# Tuning a nanobody against a Dictyostelium NEDD8-like protein

The target is NEDD8-like protein 2, a ubiquitin-like protein from Dictyostelium, and the binder is a 114-residue nanobody. All the structures and binding changes described here are computed by a model, and none is measured.

Target sequence: MNINLQFHSTGKRTELNFDETDKIELIKNSIRIMEGINPQEQKLIFDGKVLKDTSTLKSCGIKDGSTISVLFEKSSNFLK

Starting nanobody: QVQLQESGGGLVQAGGSLRLSCAASGSVSRIKGAGWYRQAPGKQREFVAISLEWGNDYAGSVKGRFTISRDNAKNTVYLQMNSLEPEDTAVYYCNVGIESSLYWGQGTQVTVSA

The two are predicted to dock like this:
Amino acid sequence: MNINLQFHSTGKRTELNFDETDKIELIKNSIRIMEGINPQEQKLIFDGKVLKDTSTLKSCGIKDGSTISVLFEKSSNFLK
Amino acid sequence: QVQLQESGGGLVQAGGSLRLSCAASGSVSRIKGAGWYRQAPGKQREFVAISLEWGNDYAGSVKGRFTISRDNAKNTVYLQMNSLEPEDTAVYYCNVGIESSLYWGQGTQVTVSA
Repeated sequence: MNINLQFHSTGKRTELNFDETDKIELIKNSIRIMEGINPQEQKLIFDGKVLKDTSTLKSCGIKDGSTISVLFEKSSNFLK
Repeated sequence: QVQLQESGGGLVQAGGSLRLSCAASGSVSRIKGAGWYRQAPGKQREFVAISLEWGNDYAGSVKGRFTISRDNAKNTVYLQMNSLEPEDTAVYYCNVGIESSLYWGQGTQVTVSA
């Protein structure tokens, strides 16, 4: 299913494909690849709730075309 | 515009080694990051390894056995898998971040027999 990521800090919107049985942590690792931000510095929000890494997309009520808000929490940057 | 071609999977006995390749072709600019994931039958897709410009990271179950690497001149990402165990049996997927887009490979089967 296709999921929209809305990045709060940049206003960027990106569409990614996942399966409903995938865990939230897979989304965070995909963001890690694109943005270089560690999953523990990411906050994903859907329907007013902060999503848990171990939850599946289905269990969070996420469906094809859903939009997830992505916030990056301040922390030490990953530098070499 | 970008296509990923995975290769290197197959059948191997426990203790053996395989090297997976994931080649990006098409309108490929600089690869910002890449990852490997795997899905065993009836299980969820799980993280294996990630390569970023400033370093690599691995799932705990594969640390010391698997190594992710990249050849940016060839736009290719590798996963060297050593000391394979039957529990490593899965379809392995690469993904690659180019600019603001994320691309997935089609998957390659790795089967480790006891």

Residues are numbered sequentially along each chain, not by an antibody scheme.

The starting design lies along a helix of the target. From CDR3, L102 reaches the target's S30, I33 and M34, plus L16 on a neighbouring strand. In CDR2, I50 rests against the target's R32 and I33, L52 against R32, and W54 against G36, while D57 forms a salt bridge with R32.

The framework contributes too. Its Y37 meets the target's L26, N29 and I33, and its W104 also touches L26. Nearby, binder Q44 hydrogen-bonds to the backbone of target T21, and binder R45 pairs with target D22.

Each step makes one substitution in the baseline, meaning the best design so far.

## Step 1: D57P

With D57P, the nanobody is predicted to bind more loosely. The CDR2 aspartate lies against the target's R32 and pairs with its positive charge, whereas the proline variant cannot be placed reliably on the target. Proline removes the charge and constrains the backbone, and either could be responsible. D57 stays.

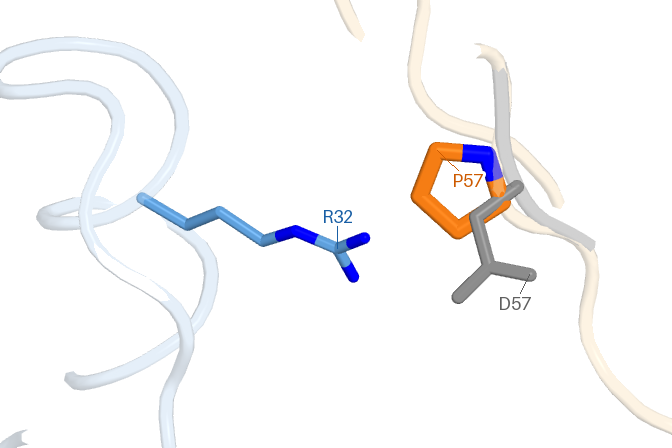
D57P laid onto the earlier design's pose near R32, with the old side chain in gray, the new one in orange and target residues in blue. Dashes in these pictures mark polar contacts in a single prediction; some don't hold up in repeat predictions, and the text doesn't count them.

## Step 2: G35M

Given G35M, the nanobody is predicted to bind better. Glycine at this CDR1 position only grazes the target's I33, while methionine reaches L26, N29 and I33, plausibly filling space beside the helix with a nonpolar group.

Its neighbours adjust: I50 gains contact with the target's N29 and L52 with I33, while Y37 loses N29 and D57 keeps only its salt bridge to R32. G35M joins the baseline.

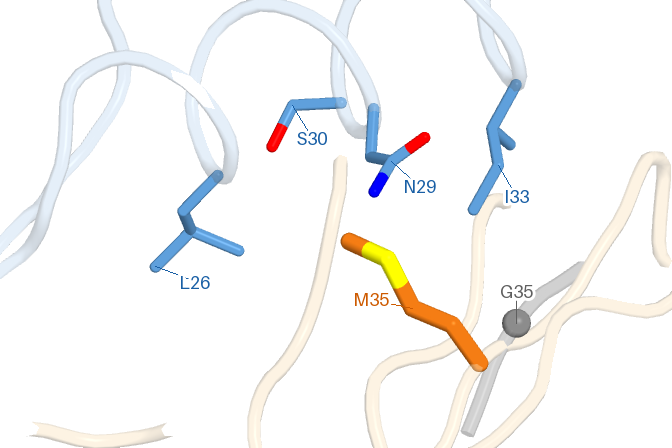
G35M beside target residues L26, N29, S30 and I33.

## Step 3: L52Y

Once L52Y is introduced, predicted binding is about the same as before. Leucine in CDR2 touches the target's R32 and I33. Tyrosine keeps R32, gives up I33 and hydrogen-bonds to N38, a trade that seems to come out even. The baseline keeps L52.

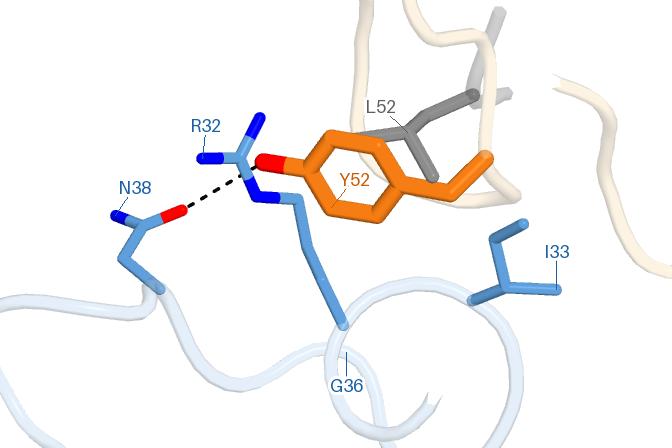
L52Y with the target's R32, I33, G36 and N38.

## Step 4: I50E

Modelled with the target, the I50E variant looks like a much weaker binder. Isoleucine in CDR2 sits against the target's N29 and I33, and with glutamate no dependable binding mode emerges. The target's positive R32 is nearby, but burying a carboxylate beside I33 probably costs more than that attraction repays. I50 stays.

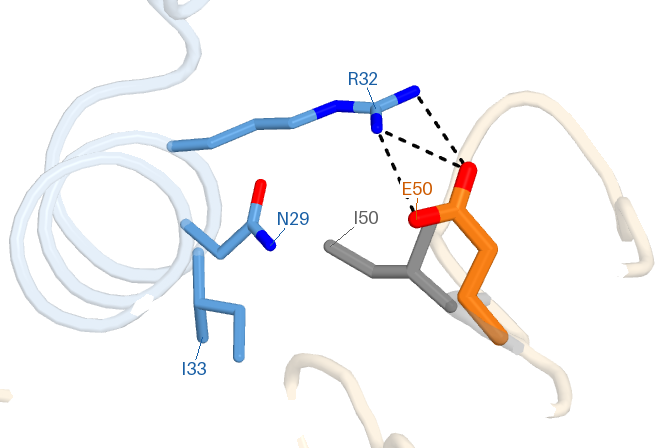
I50E near the target's N29, R32 and I33.

## Step 5: L102V

The L102V variant is expected to associate far less readily than the baseline. The CDR3 leucine spans the target's L16, S30, I33 and M34, and the valine variant has no trustworthy placement. Valine is still hydrophobic, but it is shorter and may not reach into this largely nonpolar patch. The substitution is dropped.

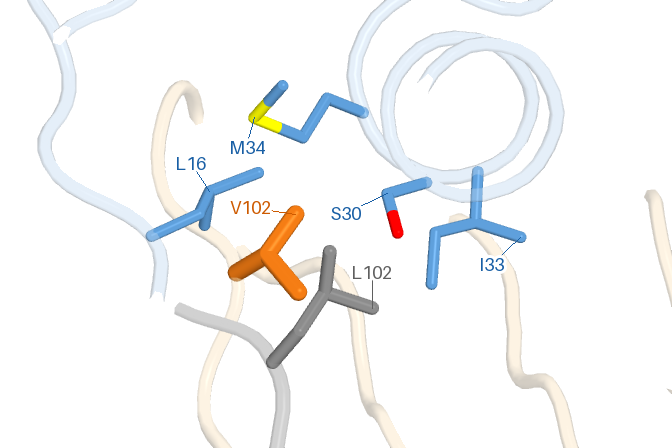
L102V facing the target's L16, S30, I33 and M34.

## Step 6: D57Q

D57Q is predicted to destabilize the complex severely. The salt bridge to the target's R32 needs a negative partner, and the model cannot settle on a complex with neutral glutamine. Glutamine lacks proline's backbone constraint, so the lost charge is the simplest explanation covering both. D57 remains.

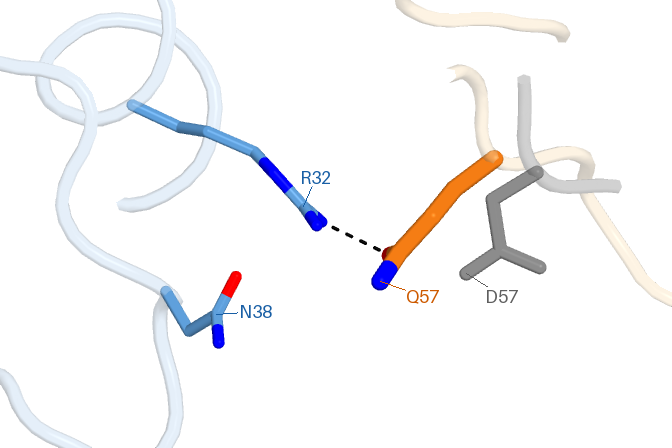
D57Q with target residues R32 and N38.

## Step 7: G33Y

With G33Y, computed binding is much looser. This CDR1 glycine only brushes the target's I33, and putting tyrosine there leaves the binding geometry uncertain. A light contact need not mean spare room: the helix may sit too close to admit a ring. G33 is kept.

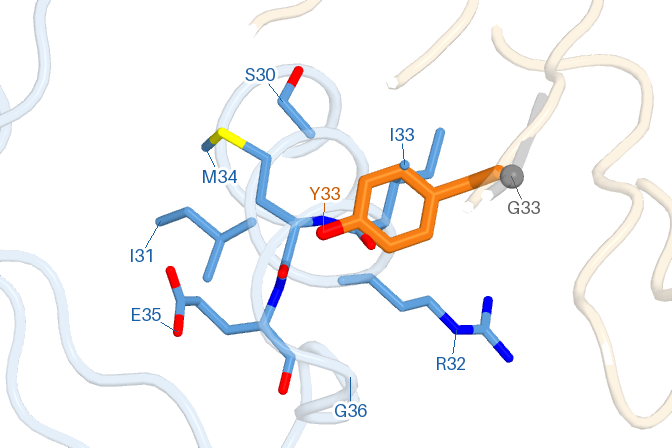
G33Y laid onto the earlier design's pose, beside the target stretch from S30 to G36.

## Step 8: L102F

If the nanobody carries L102F, it is expected to bind better. Phenylalanine meets the same target residues as leucine: L16, S30, I33 and M34. The contacts alone do not explain the gain, though a broader nonpolar side chain may fill the patch more fully, which would also fit the result with the smaller valine.

The predicted improvement comes despite binder R45 losing its salt bridge to target D22. L102F is carried forward alongside G35M.

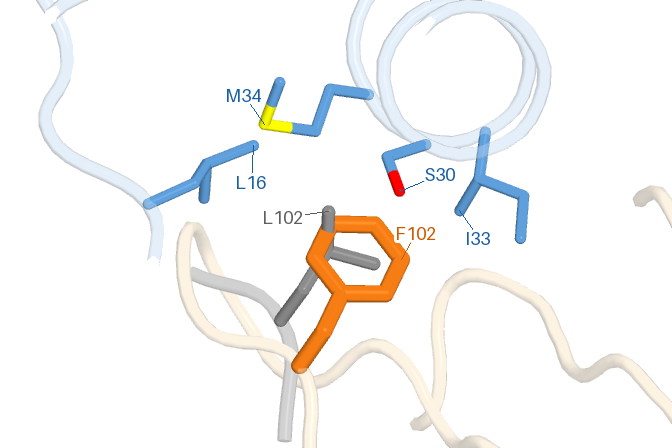
L102F against the target's L16, S30, I33 and M34.

## Step 9: G33E

Once G33E is in place, the nanobody is predicted to bind far more loosely. Glycine's slight touch on the target's I33 gives way to a complex the model cannot resolve with confidence. Glutamate is slimmer and more flexible than tyrosine, but it still needs space, and it brings a charge toward a nonpolar surface. The baseline is unchanged.

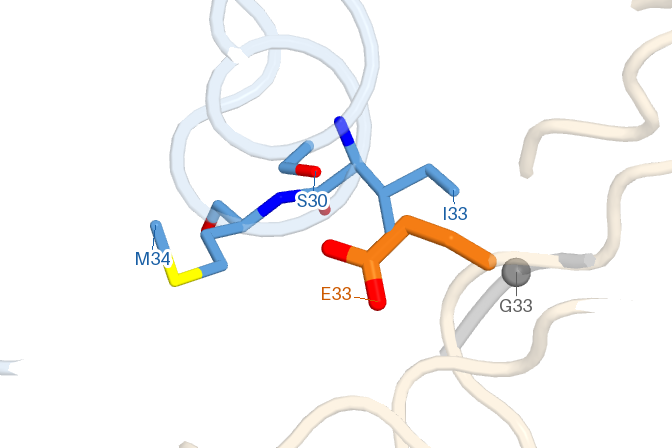
G33E laid onto the earlier design's pose near the target's S30, I33 and M34.

## Step 10: G33I

In the model, G33I appears to make a much weaker binder. Isoleucine should be a good chemical match for the target's I33, which glycine hardly reaches, yet no reliable pose results. That suggests the trouble at this position goes beyond polarity. Glycine stays.

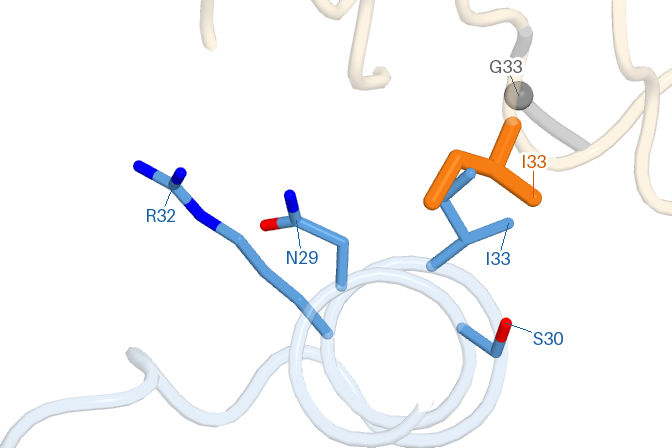
G33I laid onto the earlier design's pose near the target's N29, S30, R32 and I33.

## Step 11: G33F

The G33F variant is expected to associate much less readily than the baseline. With phenylalanine replacing the glycine beside the target's I33, the nanobody again lacks a credible placement. Removing tyrosine's hydroxyl evidently does not help, which points to bulk or to the loss of glycine itself. G33F is set aside.

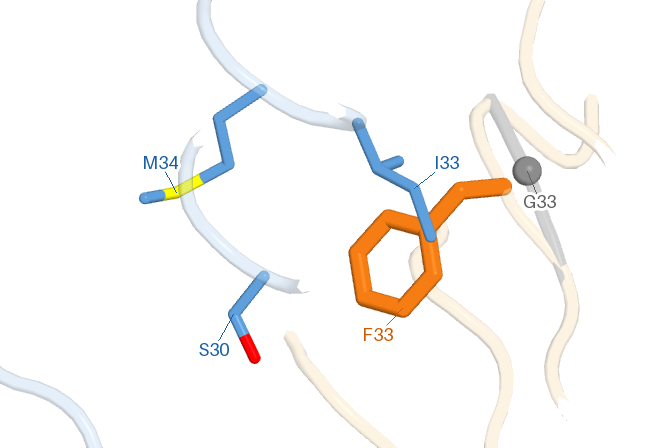
G33F laid onto the earlier design's pose beside the target's S30, I33 and M34.

## Step 12: F102Y

F102Y greatly destabilizes the predicted complex. Tyrosine keeps the target's L16 and S30 and hydrogen-bonds to the S30 backbone, but loses phenylalanine's contacts with I33 and M34. Elsewhere, binder R45 regains target D22, and binder Q44 loses target K23.

The hydroxyl seems to shift the ring off the hydrophobic end of the patch, and the new polar contacts do not compensate. F102 stays.

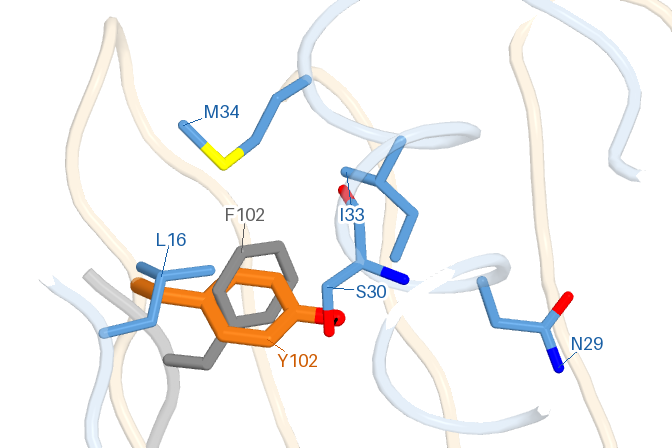
F102Y among the target's L16, N29, S30, I33 and M34.

## Step 13: M35V

With M35V, the nanobody is predicted to bind far more tightly. Valine itself makes less contact: methionine lies against the target's L26, N29 and I33, whereas valine only skims N29 and I33.

The framework rearranges around it. Y37 trades its hydrogen bond and contact with the target's E25 for a hydrogen bond to the L26 backbone. R45 gains salt bridges to the target's D19 and D22, and W104 leaves L26. A compact side chain may occupy space that glycine leaves empty while letting the framework seat better than methionine does. V35 enters the baseline alongside F102.

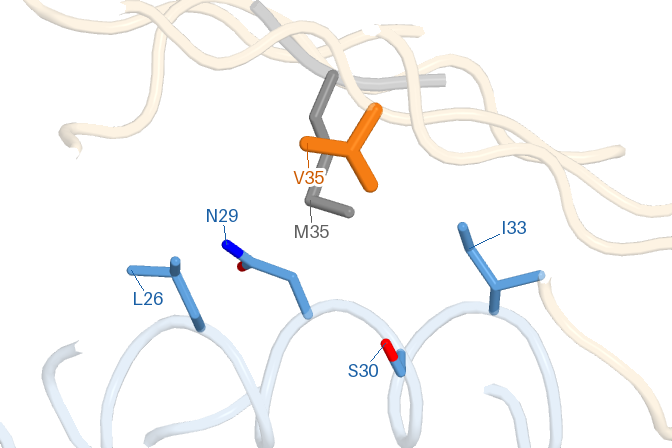
M35V beside the target's L26, N29, S30 and I33.

## Step 14: D57N

Given D57N, the nanobody is expected to bind much worse. Asparagine has nearly the shape of aspartate but cannot form its salt bridge with the target's R32, and the modelled complex becomes unreliable. This close comparison is the clearest sign that charge is what matters here. D57 is retained.

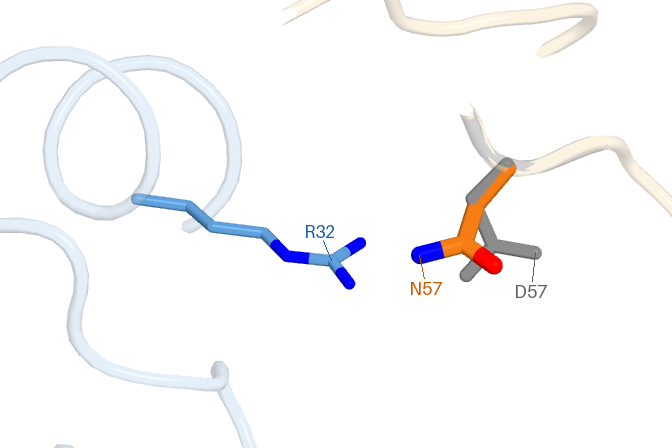
D57N laid onto the earlier design's pose next to the target's R32.

## Step 15: L52W

After L52W, predicted binding is essentially unchanged. Tryptophan keeps leucine's contacts with the target's R32 and I33 and extends to G36. As with tyrosine, a larger side chain fits without clear benefit, suggesting a roomy edge of the interface. L52 stays.

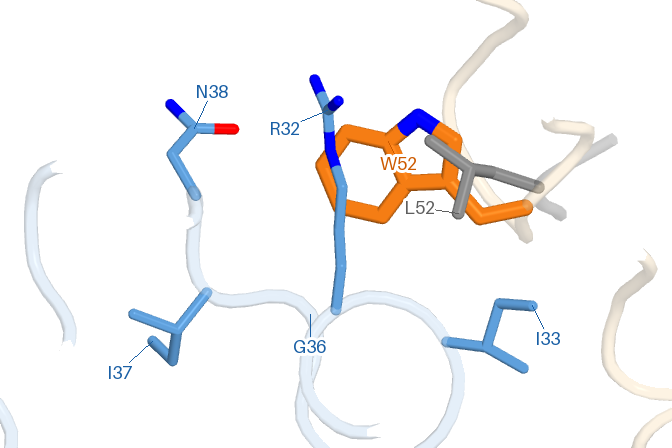
L52W with the target's R32, I33, G36, I37 and N38.

## Step 16: G33V

Modelled in the complex, G33V looks like a far weaker binder. Even this modest side chain, replacing glycine's faint contact with the target's I33, yields no convincing pose. Every replacement tried here behaves alike, so the site probably lacks room, or CDR1 needs a backbone conformation that glycine allows. G33 stays.

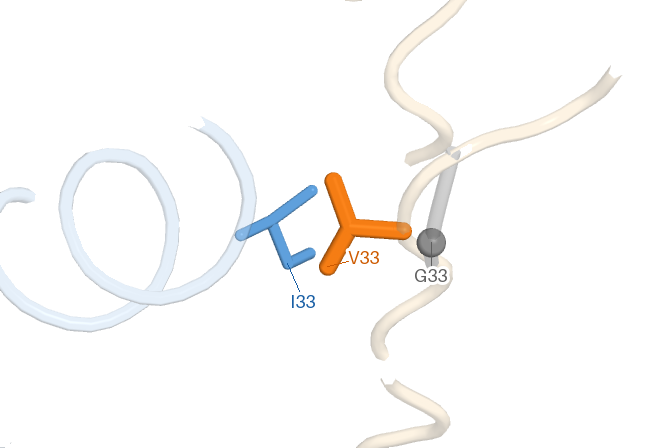
G33V laid onto the earlier design's pose beside the target's I33.

## Step 17: S51P

The S51P variant is predicted to associate far less readily than the baseline. Serine in CDR2 has only marginal contact with the target's I33, so direct contacts do not explain why the proline variant cannot be placed with confidence. Proline may distort the backbone that positions the flanking I50 and L52. Serine is kept.

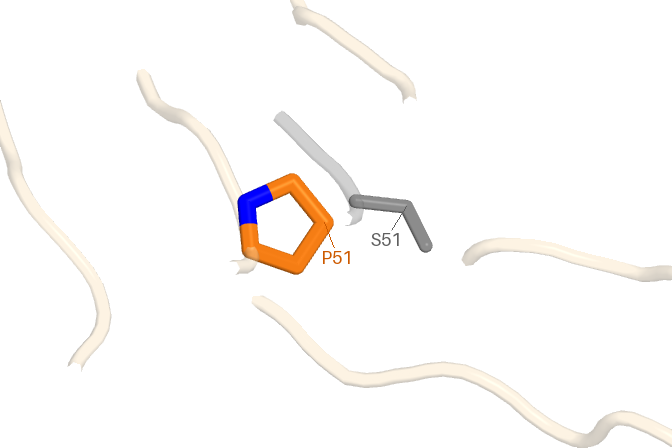
S51P, with no target residue close enough to be drawn.

## Step 18: I50W

I50W is computed to destabilize the complex sharply. Isoleucine rests on the target's I33 in this baseline, and the tryptophan variant finds no well-defined fit. The large ring probably crowds the helix. Taken with glutamate, this suggests a site that is selective about both size and polarity. I50 stays.

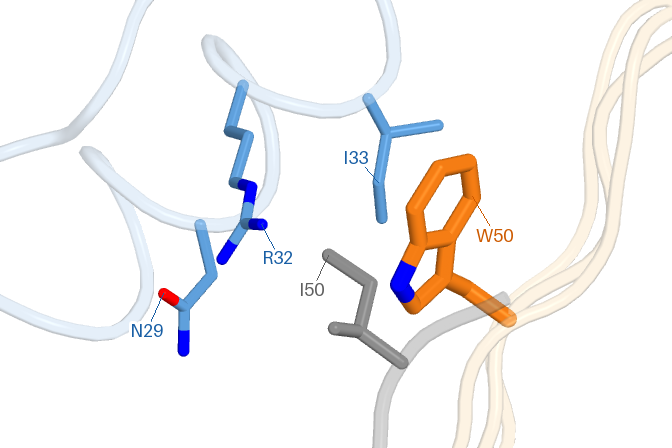
I50W near the target's N29, R32 and I33.

## The final design

The best design comes from step 13 and differs from the start by G35V+L102F. It is predicted to bind far better than the starting nanobody, and its modelled interface is a confident one.

Final sequence: QVQLQESGGGLVQAGGSLRLSCAASGSVSRIKGAVWYRQAPGKQREFVAISLEWGNDYAGSVKGRFTISRDNAKNTVYLQMNSLEPEDTAVYYCNVGIESSFYWGQGTQVTVSA

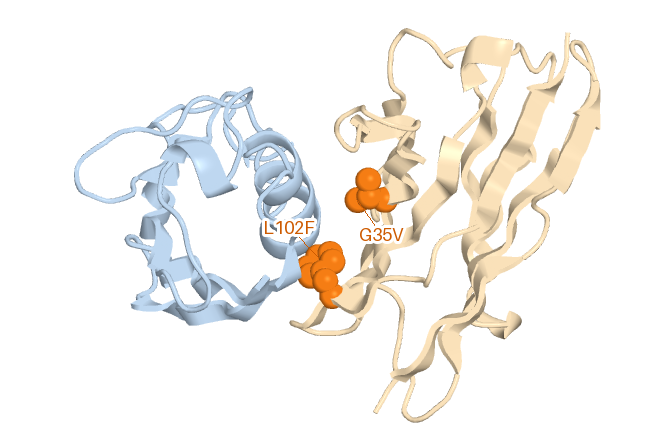
The whole final complex, with the target in pale blue, the binder in pale orange and the G35V+L102F side chains as orange spheres.

## What this target wants from a binder

The predictions favor close nonpolar contact around the target's I33, which the binder's K32, I50, L52 and F102 all touch in the final model. Position 102 does best with phenylalanine covering the target's L16, S30, I33 and M34, and poorly with a shorter side chain or an added hydroxyl. Position 50 prefers isoleucine to a charged or bulky replacement. At position 35, compact valine beats methionine, which beats glycine.

Charge pairs flank this centre. The predictions favor keeping aspartate at binder position 57 opposite the target's R32, where even neutral look-alikes fare badly. At the other end, framework R45 pairs with the target's D19 and D22, Y37 hydrogen-bonds to N29 and the L26 backbone, and W104 meets F18 and the N17 backbone. These framework residues are never substituted, so their individual value is untested.

Finally, the predictions favor leaving glycine at binder position 33 and avoiding proline at 51 and 57. Position 52 accepts large aromatic side chains, but with no clear gain in predicted binding.